# A minibinder for N-acetyltransferase GCN5

The target was N-acetyltransferase GCN5 from Novosphingobium.

Target sequence: MFIRTERLFLRPGWPEDLEDIFEALNSDAVPRTLTVPGLPRSLGEVRALLEGERDQRLPQFMIYLRAPGGARLVGHIGLVAGERGEVELVYWIKGRFCGLGFAREAVRAMLDHARALGHHRIVAYEPLDSESDARVLLAAGFEDSFRIEERFSAARGEAVAVHCYEAPLEWRAMPPVGRVAYERSSAQPLSA

Starting binder sequence: HFYLRIGSVYVFLLDYKKPVKETKNAITLPITADGKTYEAKAAVIRAKSGNVLVKFQLKDNEIVSEEEALKIAKEILKALQ

Structure prediction before any mutation:
């Protein structure tokens, strides 16, 4: 399955991607927003994930930037099974590609894809110190559930406190009551 | 202590040794600090380190100084003892 966005190309990881994925996970600062309990650390572990059986309901995509000189690896985005039967969105963007709107673009595309797969609700967990990733999730249509949890982060080797965000993928018809149906969110962040 | 603000949402990590009732879902409660009463939506957990995390947002996305936000966080913890 392939997904095109304005600037990106999302595709499954292939065995040819092995070294590029391994280098991204080990040569850039491992994305501090990853709170997954398992993170491949070796070439053998990355290979096992690339060669392993895939769940079509929980896709894993490499994110590529389309460019005149060829596609460039930007990061990864996927759906994973979470605790309590939740479907969790996880992603990472290579450091040099942060701040260019690629994460938001990829997350929006994944949410649209998740809706097409029949998912009704997606969750995401972000560490307390990931202000930019919280902004990405909110801009892409996640809501702050106001839950806080501690989760083991394989990327950090320790338990971290995380915010829980939710994206409902269902639309309920609201009775027409004469209200204008637009929301103006939300204070600009003022933090350092 | 650790302090962070994302938009109108405040987060503190505080050294608070007294017992506190952890929230499973956010709660809304009145908080008085410096003679002013706020309506706060809050979540509280105790981290494995023993420190307490306090996340809150004031009604109408009101913004206050870091100093005032710290006082509000401490009053939330007192309310949940």
């Amino acid at each position: 399955m392939f997904i095109r966005t304005e600037r990106l190309f999302l595709r499954p990881g292939w065995p040819e991607d092995l070294e590029d994925i391994f280098e991204a996970l080990n040569s850039d600062a491992v994305p501090r927003t990853l709170t997954v309990p398992g993170l491949p650390r070796s070439l053998g572990e990355v290979r096992a994930l690339l060669e392993g059986e895939r769940d079509q309901r929980l896709p894993q995509f490499m994110i590529y930037l389309r460019a005149p000189g060829g596609a460039r690896l930007v990061g990864h985005i996927g759906l994973v099974a979470g605790e309590r039967g939740e479907v969790e969105l996880v992603y990472w963007i290579k450091g040099r590609f942060c701040g260019l709107g690629f994460a938001r673009e990829a997350v929006r595309a994944m949410l649209d894809h998740a809706r097409a797969l029949g998912h009704h609700r997606i969750v995401a967990y972000e560490p307390l110190d990931s202000e930019s990733d919280a902004r990405v999730l909110l801009a892409a249509g996640f809501e702050d559930s106001f839950r806080i949890e501690e989760r083991f982060s394989a990327a950090r080797g320790e338990a971290v406190a995380v915010h829980c965000y939710e994206a409902p993928l269902e639309w309920r018809a609201m009775p027409p009551v004469g209200r204008v149906a637009y929301e103006r969110s939300s204070a600009q962040p003022l933090s350092a | 202590h650790f302090y962070l603000r994302i938009g109108s949402v405040y987060v503190f990590l505080l050294d608070y040794k007294k017992p506190v009732k952890e929230t499973k879902n956010a709660i809304t409660l009145p908080i008085t600090a410096d003679g002013k009463t706020y309506e706060a939506k809050a979540a509280v957990i105790r981290a494995k380190s023993g420190n307490v995390l306090v996340k809150f947002q004031l009604k109408d996305n009101e913004i206050v100084s870091e100093e005032e936000a710290l006082k509000i966080a401490k009053e939330i913890l007192k309310a949940l003892q």

Every structure and binding outcome described here came from computation, and none from experiment.

Step 1. Lys55Arg, in the binder's fifth strand, ranked lower than the starting sequence. The lysine had formed a salt bridge with target Asp144 and a hydrogen bond to His163, while lying against Phe146, Ile148 and His163. Arginine kept the charge but gave no reliable binding pose, suggesting that the size and shape of the charged group also mattered.

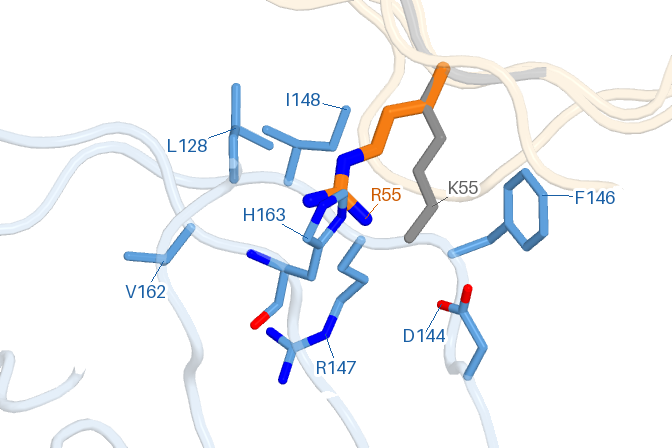
Lys55Arg overlaid on the parent pose near target Asp144, Phe146, Ile148 and His163, with the old side chain gray, the new one orange and target residues blue. The close-ups each come from a single predicted structure, whose polar contacts are dashed; only those that persist from model to model count as bonds in the text.

Step 2. Ala43Pro + Leu53Gln was predicted to diminish binding. Binder Ala43, in the fourth strand, had rested on target Phe146 and Ile148, and binder Leu53, in the fifth, on target Leu128 and Ala161. The variant could not be placed with confidence. Proline may have disrupted the strand, or glutamine may have been too polar for its surroundings; the two were not tested apart.

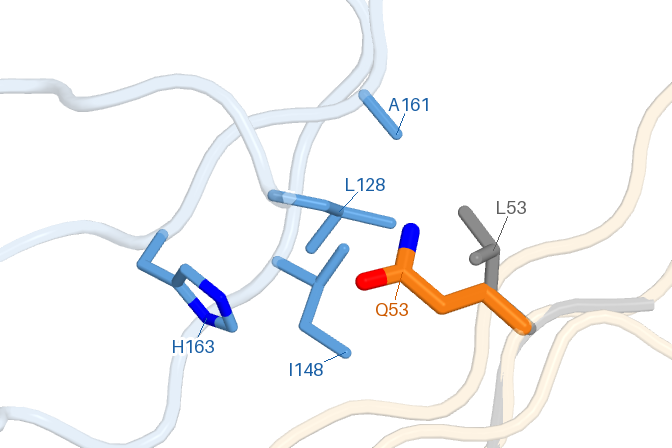
Leu53Gln overlaid on the parent pose, with target Leu128, Ile148, Ala161 and His163.

Step 3. With Gln57Phe, in the fifth strand, the design ranked lower. The glutamine had lain against target Phe146. Two aromatic rings can pair well, but no convincing complex emerged, so the rigid ring perhaps did not fit where the flexible amide side chain had.

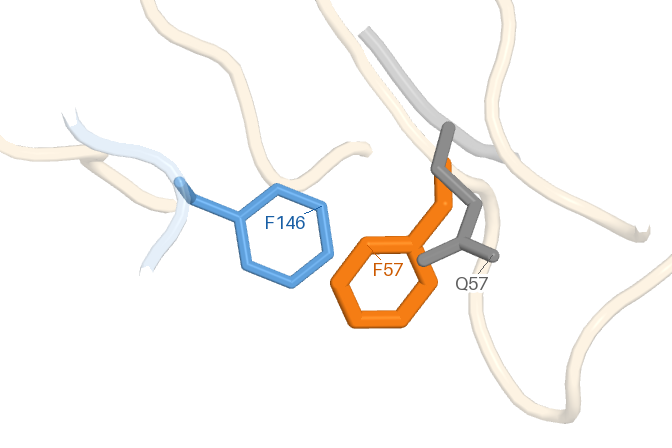
Gln57Phe beside target Phe146.

Step 4. Ala47Leu, in the fourth strand, was predicted to boost binding and was carried forward. Alanine had only grazed target Glu150, whereas leucine packed against it. Glutamate has a nonpolar stem beneath its charge, which the longer side chain probably covered.

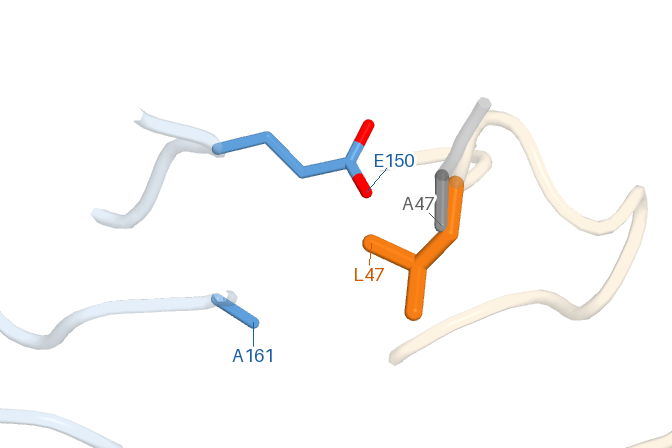
Ala47Leu with target Glu150 and Ala161.

Step 5. Ile6Tyr, in the first strand, ranked lower than the new parent sequence. Isoleucine had contacted target Ala134, in a helix. Tyrosine kept that contact, reached target Glu131 and His163, and hydrogen-bonded to the backbone of Leu128. These added contacts did not explain the drop.

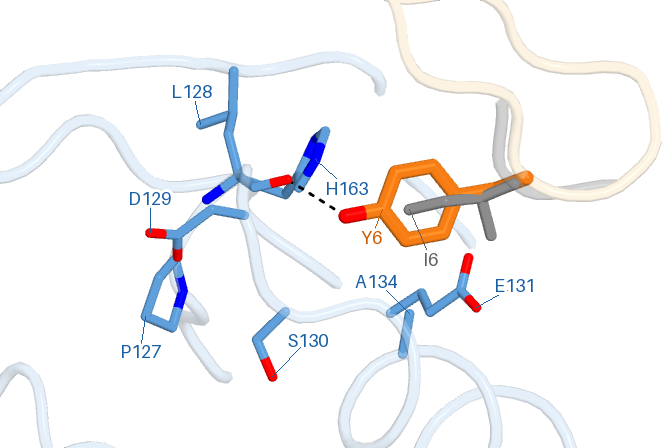
Ile6Tyr among target Leu128, Glu131, Ala134 and His163.

Step 6. The prediction for Lys41Val, in the fourth strand, was diminished binding. Lysine had lain against target Phe146, and with valine the pose became uncertain. A long aliphatic stem may have reached the ring better than a branched side chain could.

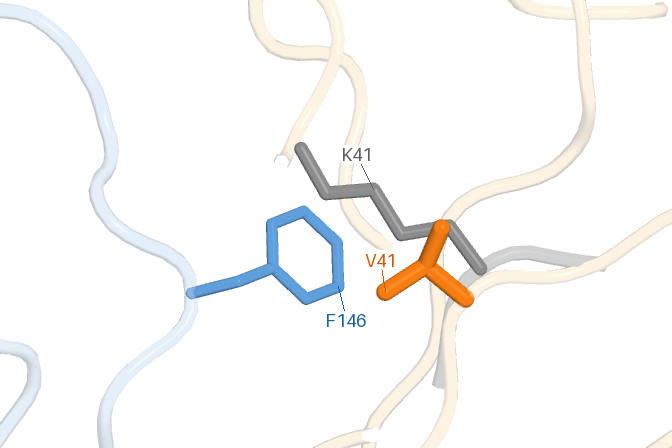
Lys41Val overlaid on the parent pose beside target Phe146.

Step 7. Ile45Met + Lys48Tyr ranked lower. In the fourth strand, methionine kept the isoleucine's contacts with target Ile148 and Glu149 and added Glu150. In the following loop, tyrosine preserved the lysine's packing and backbone hydrogen bond to target Glu150. No lost contact accounted for the result, and neither mutation could be singled out.

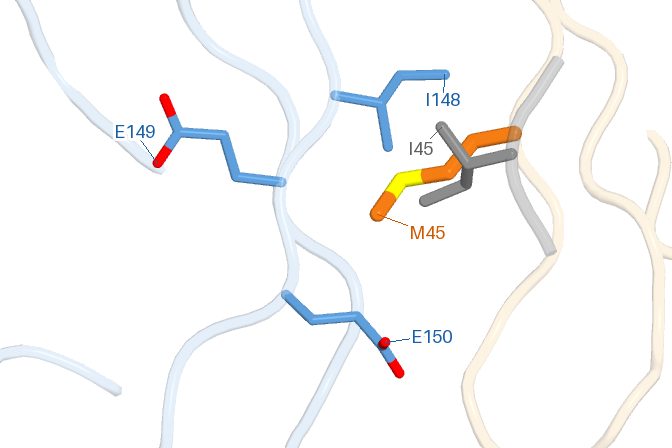
Ile45Met with target Ile148, Glu149 and Glu150.

Step 8. Lys55Tyr ranked far lower than the parent sequence. A neutral ring could not reproduce the lysine's salt bridge to target Asp144, and it may have crowded target Phe146, Ile148 and His163. The prediction offered no dependable pose.

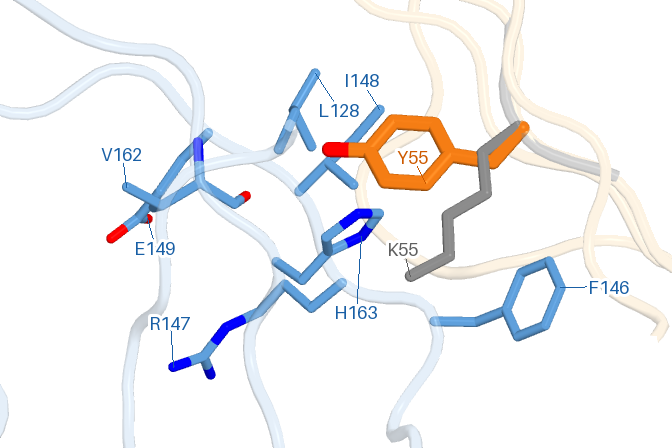
Lys55Tyr overlaid on the parent pose near target Phe146, Ile148 and His163.

Step 9. Lys24Pro, in a binder loop, ranked higher and joined Ala47Leu in the parent sequence. The main-chain hydrogen bond between this position and target Ile148 survived, and neighboring binder Asn25 now packed against target Arg147. Proline restricts backbone motion, so it may have steadied the loop in a shape suited to the target's strand.

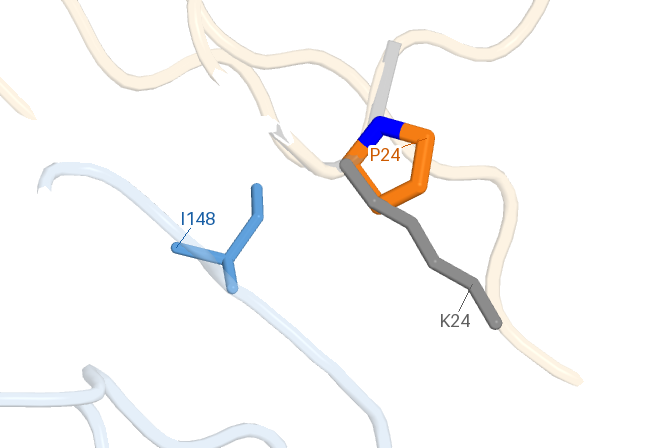
Lys24Pro beside target Ile148.

Step 10. Leu4Arg, in the first strand, was predicted to diminish binding sharply. The leucine had contacted target Glu131 in the starting design, but in the current parent sequence it only brushed target Leu128. Arginine left the pose unresolved. So light a contact hardly explained the loss, although partly burying a charge or disturbing the binder's fold might.

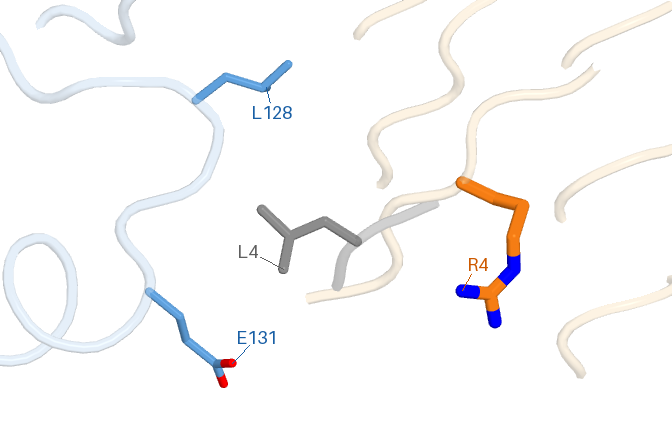
Leu4Arg overlaid on the parent pose, with target Leu128 and Glu131.

Step 11. Ala43Ile + Lys55Glu ranked much lower. Binder Ala43 had sat against target Ile148, and binder Lys55 had paired with target Asp144; the variant had no trustworthy pose. Glutamate would be expected to repel that aspartate, and isoleucine may have been too bulky, but their shares in the loss were unknown.

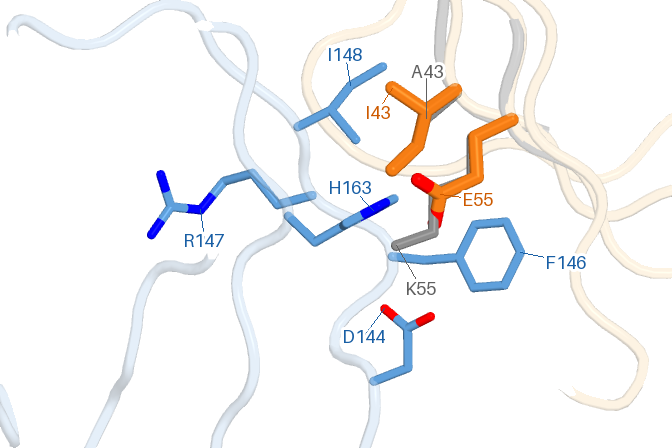
Ala43Ile + Lys55Glu overlaid on the parent pose near target Asp144, Phe146, Ile148 and His163.

Step 12. Together, Phe2Tyr + Lys41Ile greatly diminished predicted binding, and the binder adopted a different pose. In its first strand, Phe2 had just reached target Asp129, whereas tyrosine found no consistent partner. Isoleucine only skimmed target Phe146, against which binder Lys41 had packed. That agreed with the valine result in step 6, although the tyrosine could also have contributed.

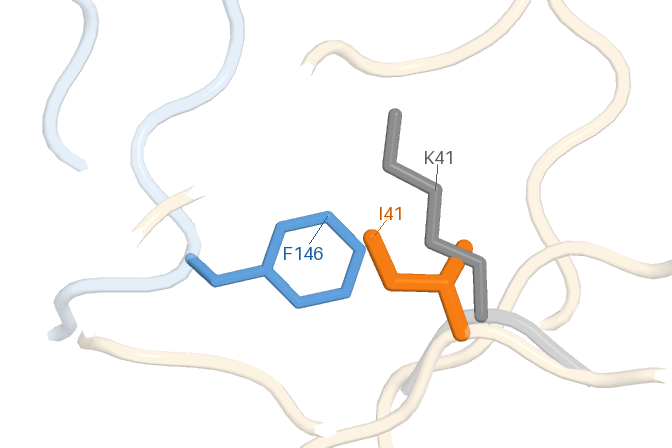
Lys41Ile beside target Phe146, with the old binder overlaid on the new pose.

Step 13. Ala43Met ranked far lower. Alanine had fitted against target Ile148, and with methionine the binder could not be positioned reliably. This single mutation suggested that the fourth strand lay too close to the target here for a large side chain, even a flexible, hydrophobic one.

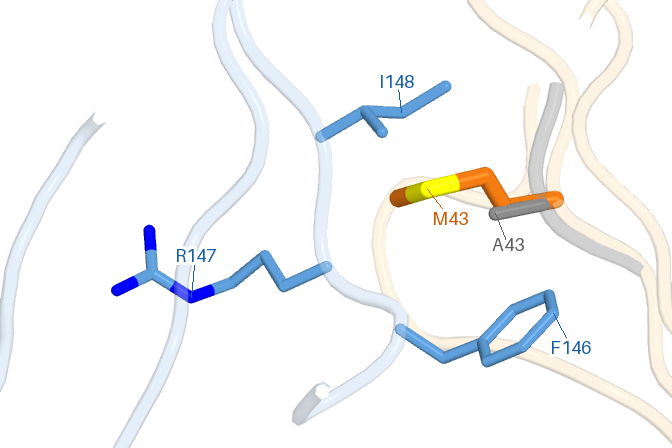
Ala43Met overlaid on the parent pose, with target Phe146, Arg147 and Ile148.

Step 14. Lys55Tyr, now in the parent sequence carrying Pro24, was predicted to diminish binding severely. As in step 8, no well-defined complex replaced the one in which lysine bonded to target Asp144 and His163. The site appeared to need a slender chain with a positive tip in either background.

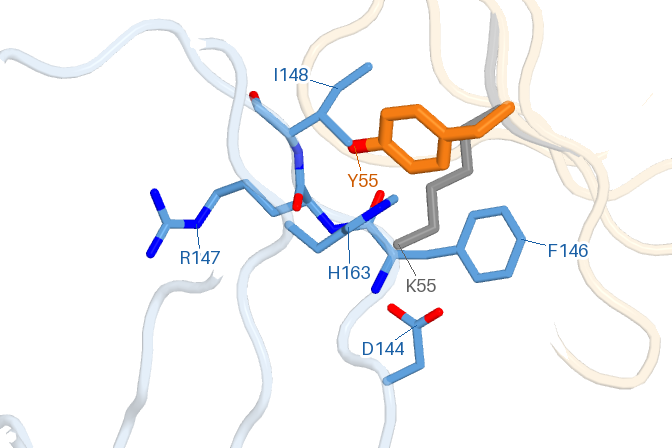
Lys55Tyr overlaid on the parent pose near target Asp144, Phe146, Ile148 and His163.

Step 15. Val11Thr + Leu53Val ranked higher, and both mutations entered the parent sequence. In the second strand, threonine settled against target Leu128 and His163, which the original valine had scarcely reached. Binder Val53 kept the leucine's contacts with target Leu128 and Ile148, and binder Leu4 regained its packing on target Glu131. The smaller residue at 53 may have let the sheet sit closer, or threonine may have suited the polar histidine; neither was tested alone.

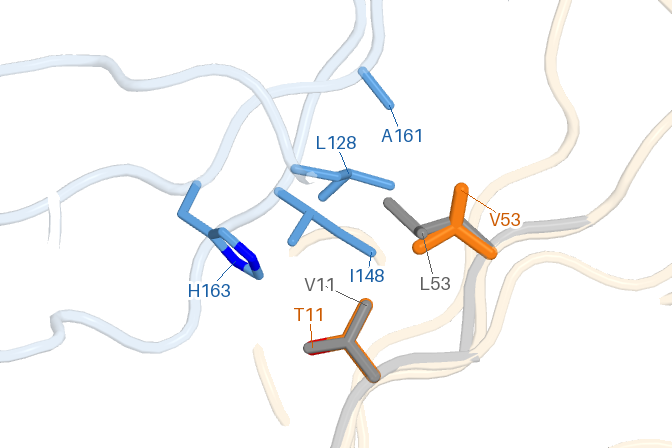
Val11Thr + Leu53Val near target Leu128, Ile148, Ala161 and His163, with the old binder overlaid on the new pose.

Step 16. Ile45Arg + Phe56Trp left the ranking essentially unchanged and was not kept. Arginine still packed against target Ile148 and hydrogen-bonded to its backbone, but lost Glu149. In the fifth strand, tryptophan touched target Phe146 as lightly as phenylalanine had. Binder Ile6 gained target Arg135, and binder Ala43 shifted from target Ile148 to Phe146. Meanwhile binder Thr11 lost its packing on target Leu128, and binder Pro24 its hydrogen bond with target Ile148. Gains and losses plausibly canceled.

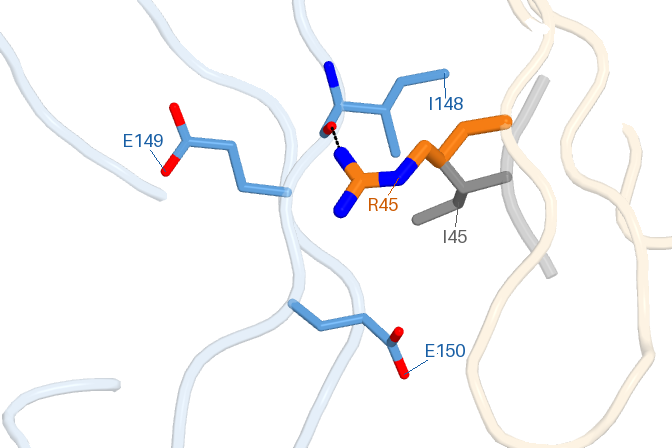
Ile45Arg with target Ile148, Glu149 and Glu150.

Step 17. Leu47Arg ranked about level with the parent sequence, which was retained. Like leucine, arginine packed against target Glu150 and Ala161, and it added a salt bridge to Glu150 and a hydrogen bond to the Ala159 backbone. Binder Ala26 also gained a main-chain hydrogen bond with target Phe146. However, binder Glu66 came near the like-charged target Glu183, and binder Lys55 lost its packing on target Ile148, which may have offset the new bonds.

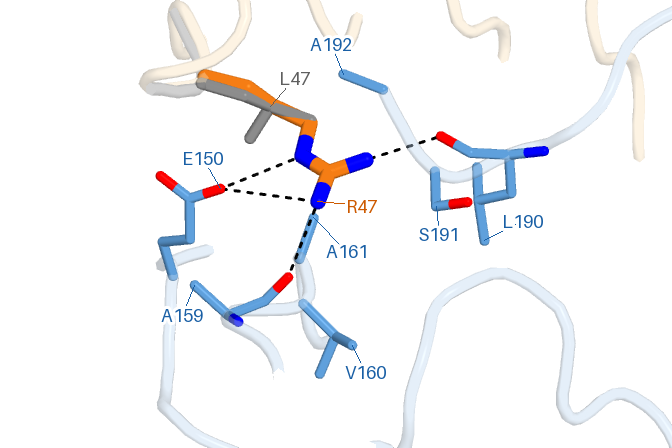
Leu47Arg among target Glu150, Ala159 and Ala161.

The best design was that of step 15, carrying Val11Thr + Lys24Pro + Ala47Leu + Leu53Val. It ranked far higher than the starting sequence, and its interface was predicted with confidence.

Final binder sequence: HFYLRIGSVYTFLLDYKKPVKETPNAITLPITADGKTYEAKAAVIRLKSGNVVVKFQLKDNEIVSEEEALKIAKEILKALQ

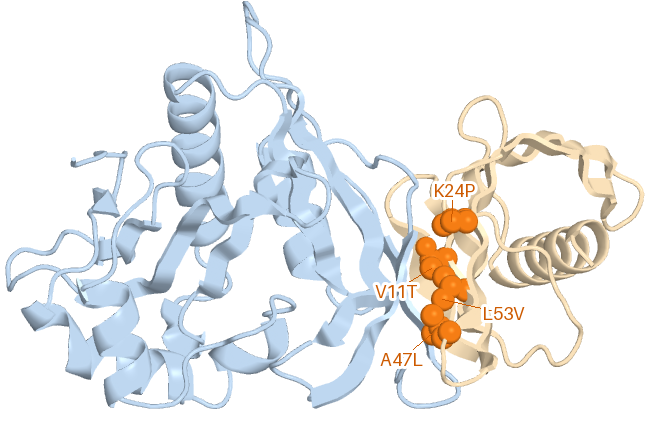
The whole final complex, with the target pale blue, the binder pale orange and the side chains that differ from the start as orange spheres.

The predictions favored a binder sheet lying closely over target Leu128, Phe146, Ile148 and His163. The clearest preference was for lysine at binder position 55, with its stem packed and its tip bonded to target Asp144 and His163. Nearby, the binder fared best with a small alanine at 43 and with long, flexible Lys41 and Gln57 against target Phe146. Leucine at 47 beside target Glu150, proline in the loop at 24, and the pair of Thr11 and Val53 each improved predicted binding. In the final model the binder's first strand also made main-chain hydrogen bonds with target Glu183, Ser185 and Ala187, while hydrophobic binder Phe2 and Leu4 packed against target Arg184.

The predictions argued against replacing binder Lys55, adding bulk at 43, or placing arginine at 4, a branched residue at 41, tyrosine at 6 or phenylalanine at 57. Arginine was tolerated at 47, and at 45 alongside Trp56, without a clear gain. Extra contacts alone did not reliably raise the ranking, and this target appeared to prefer modest changes that preserved the close fit.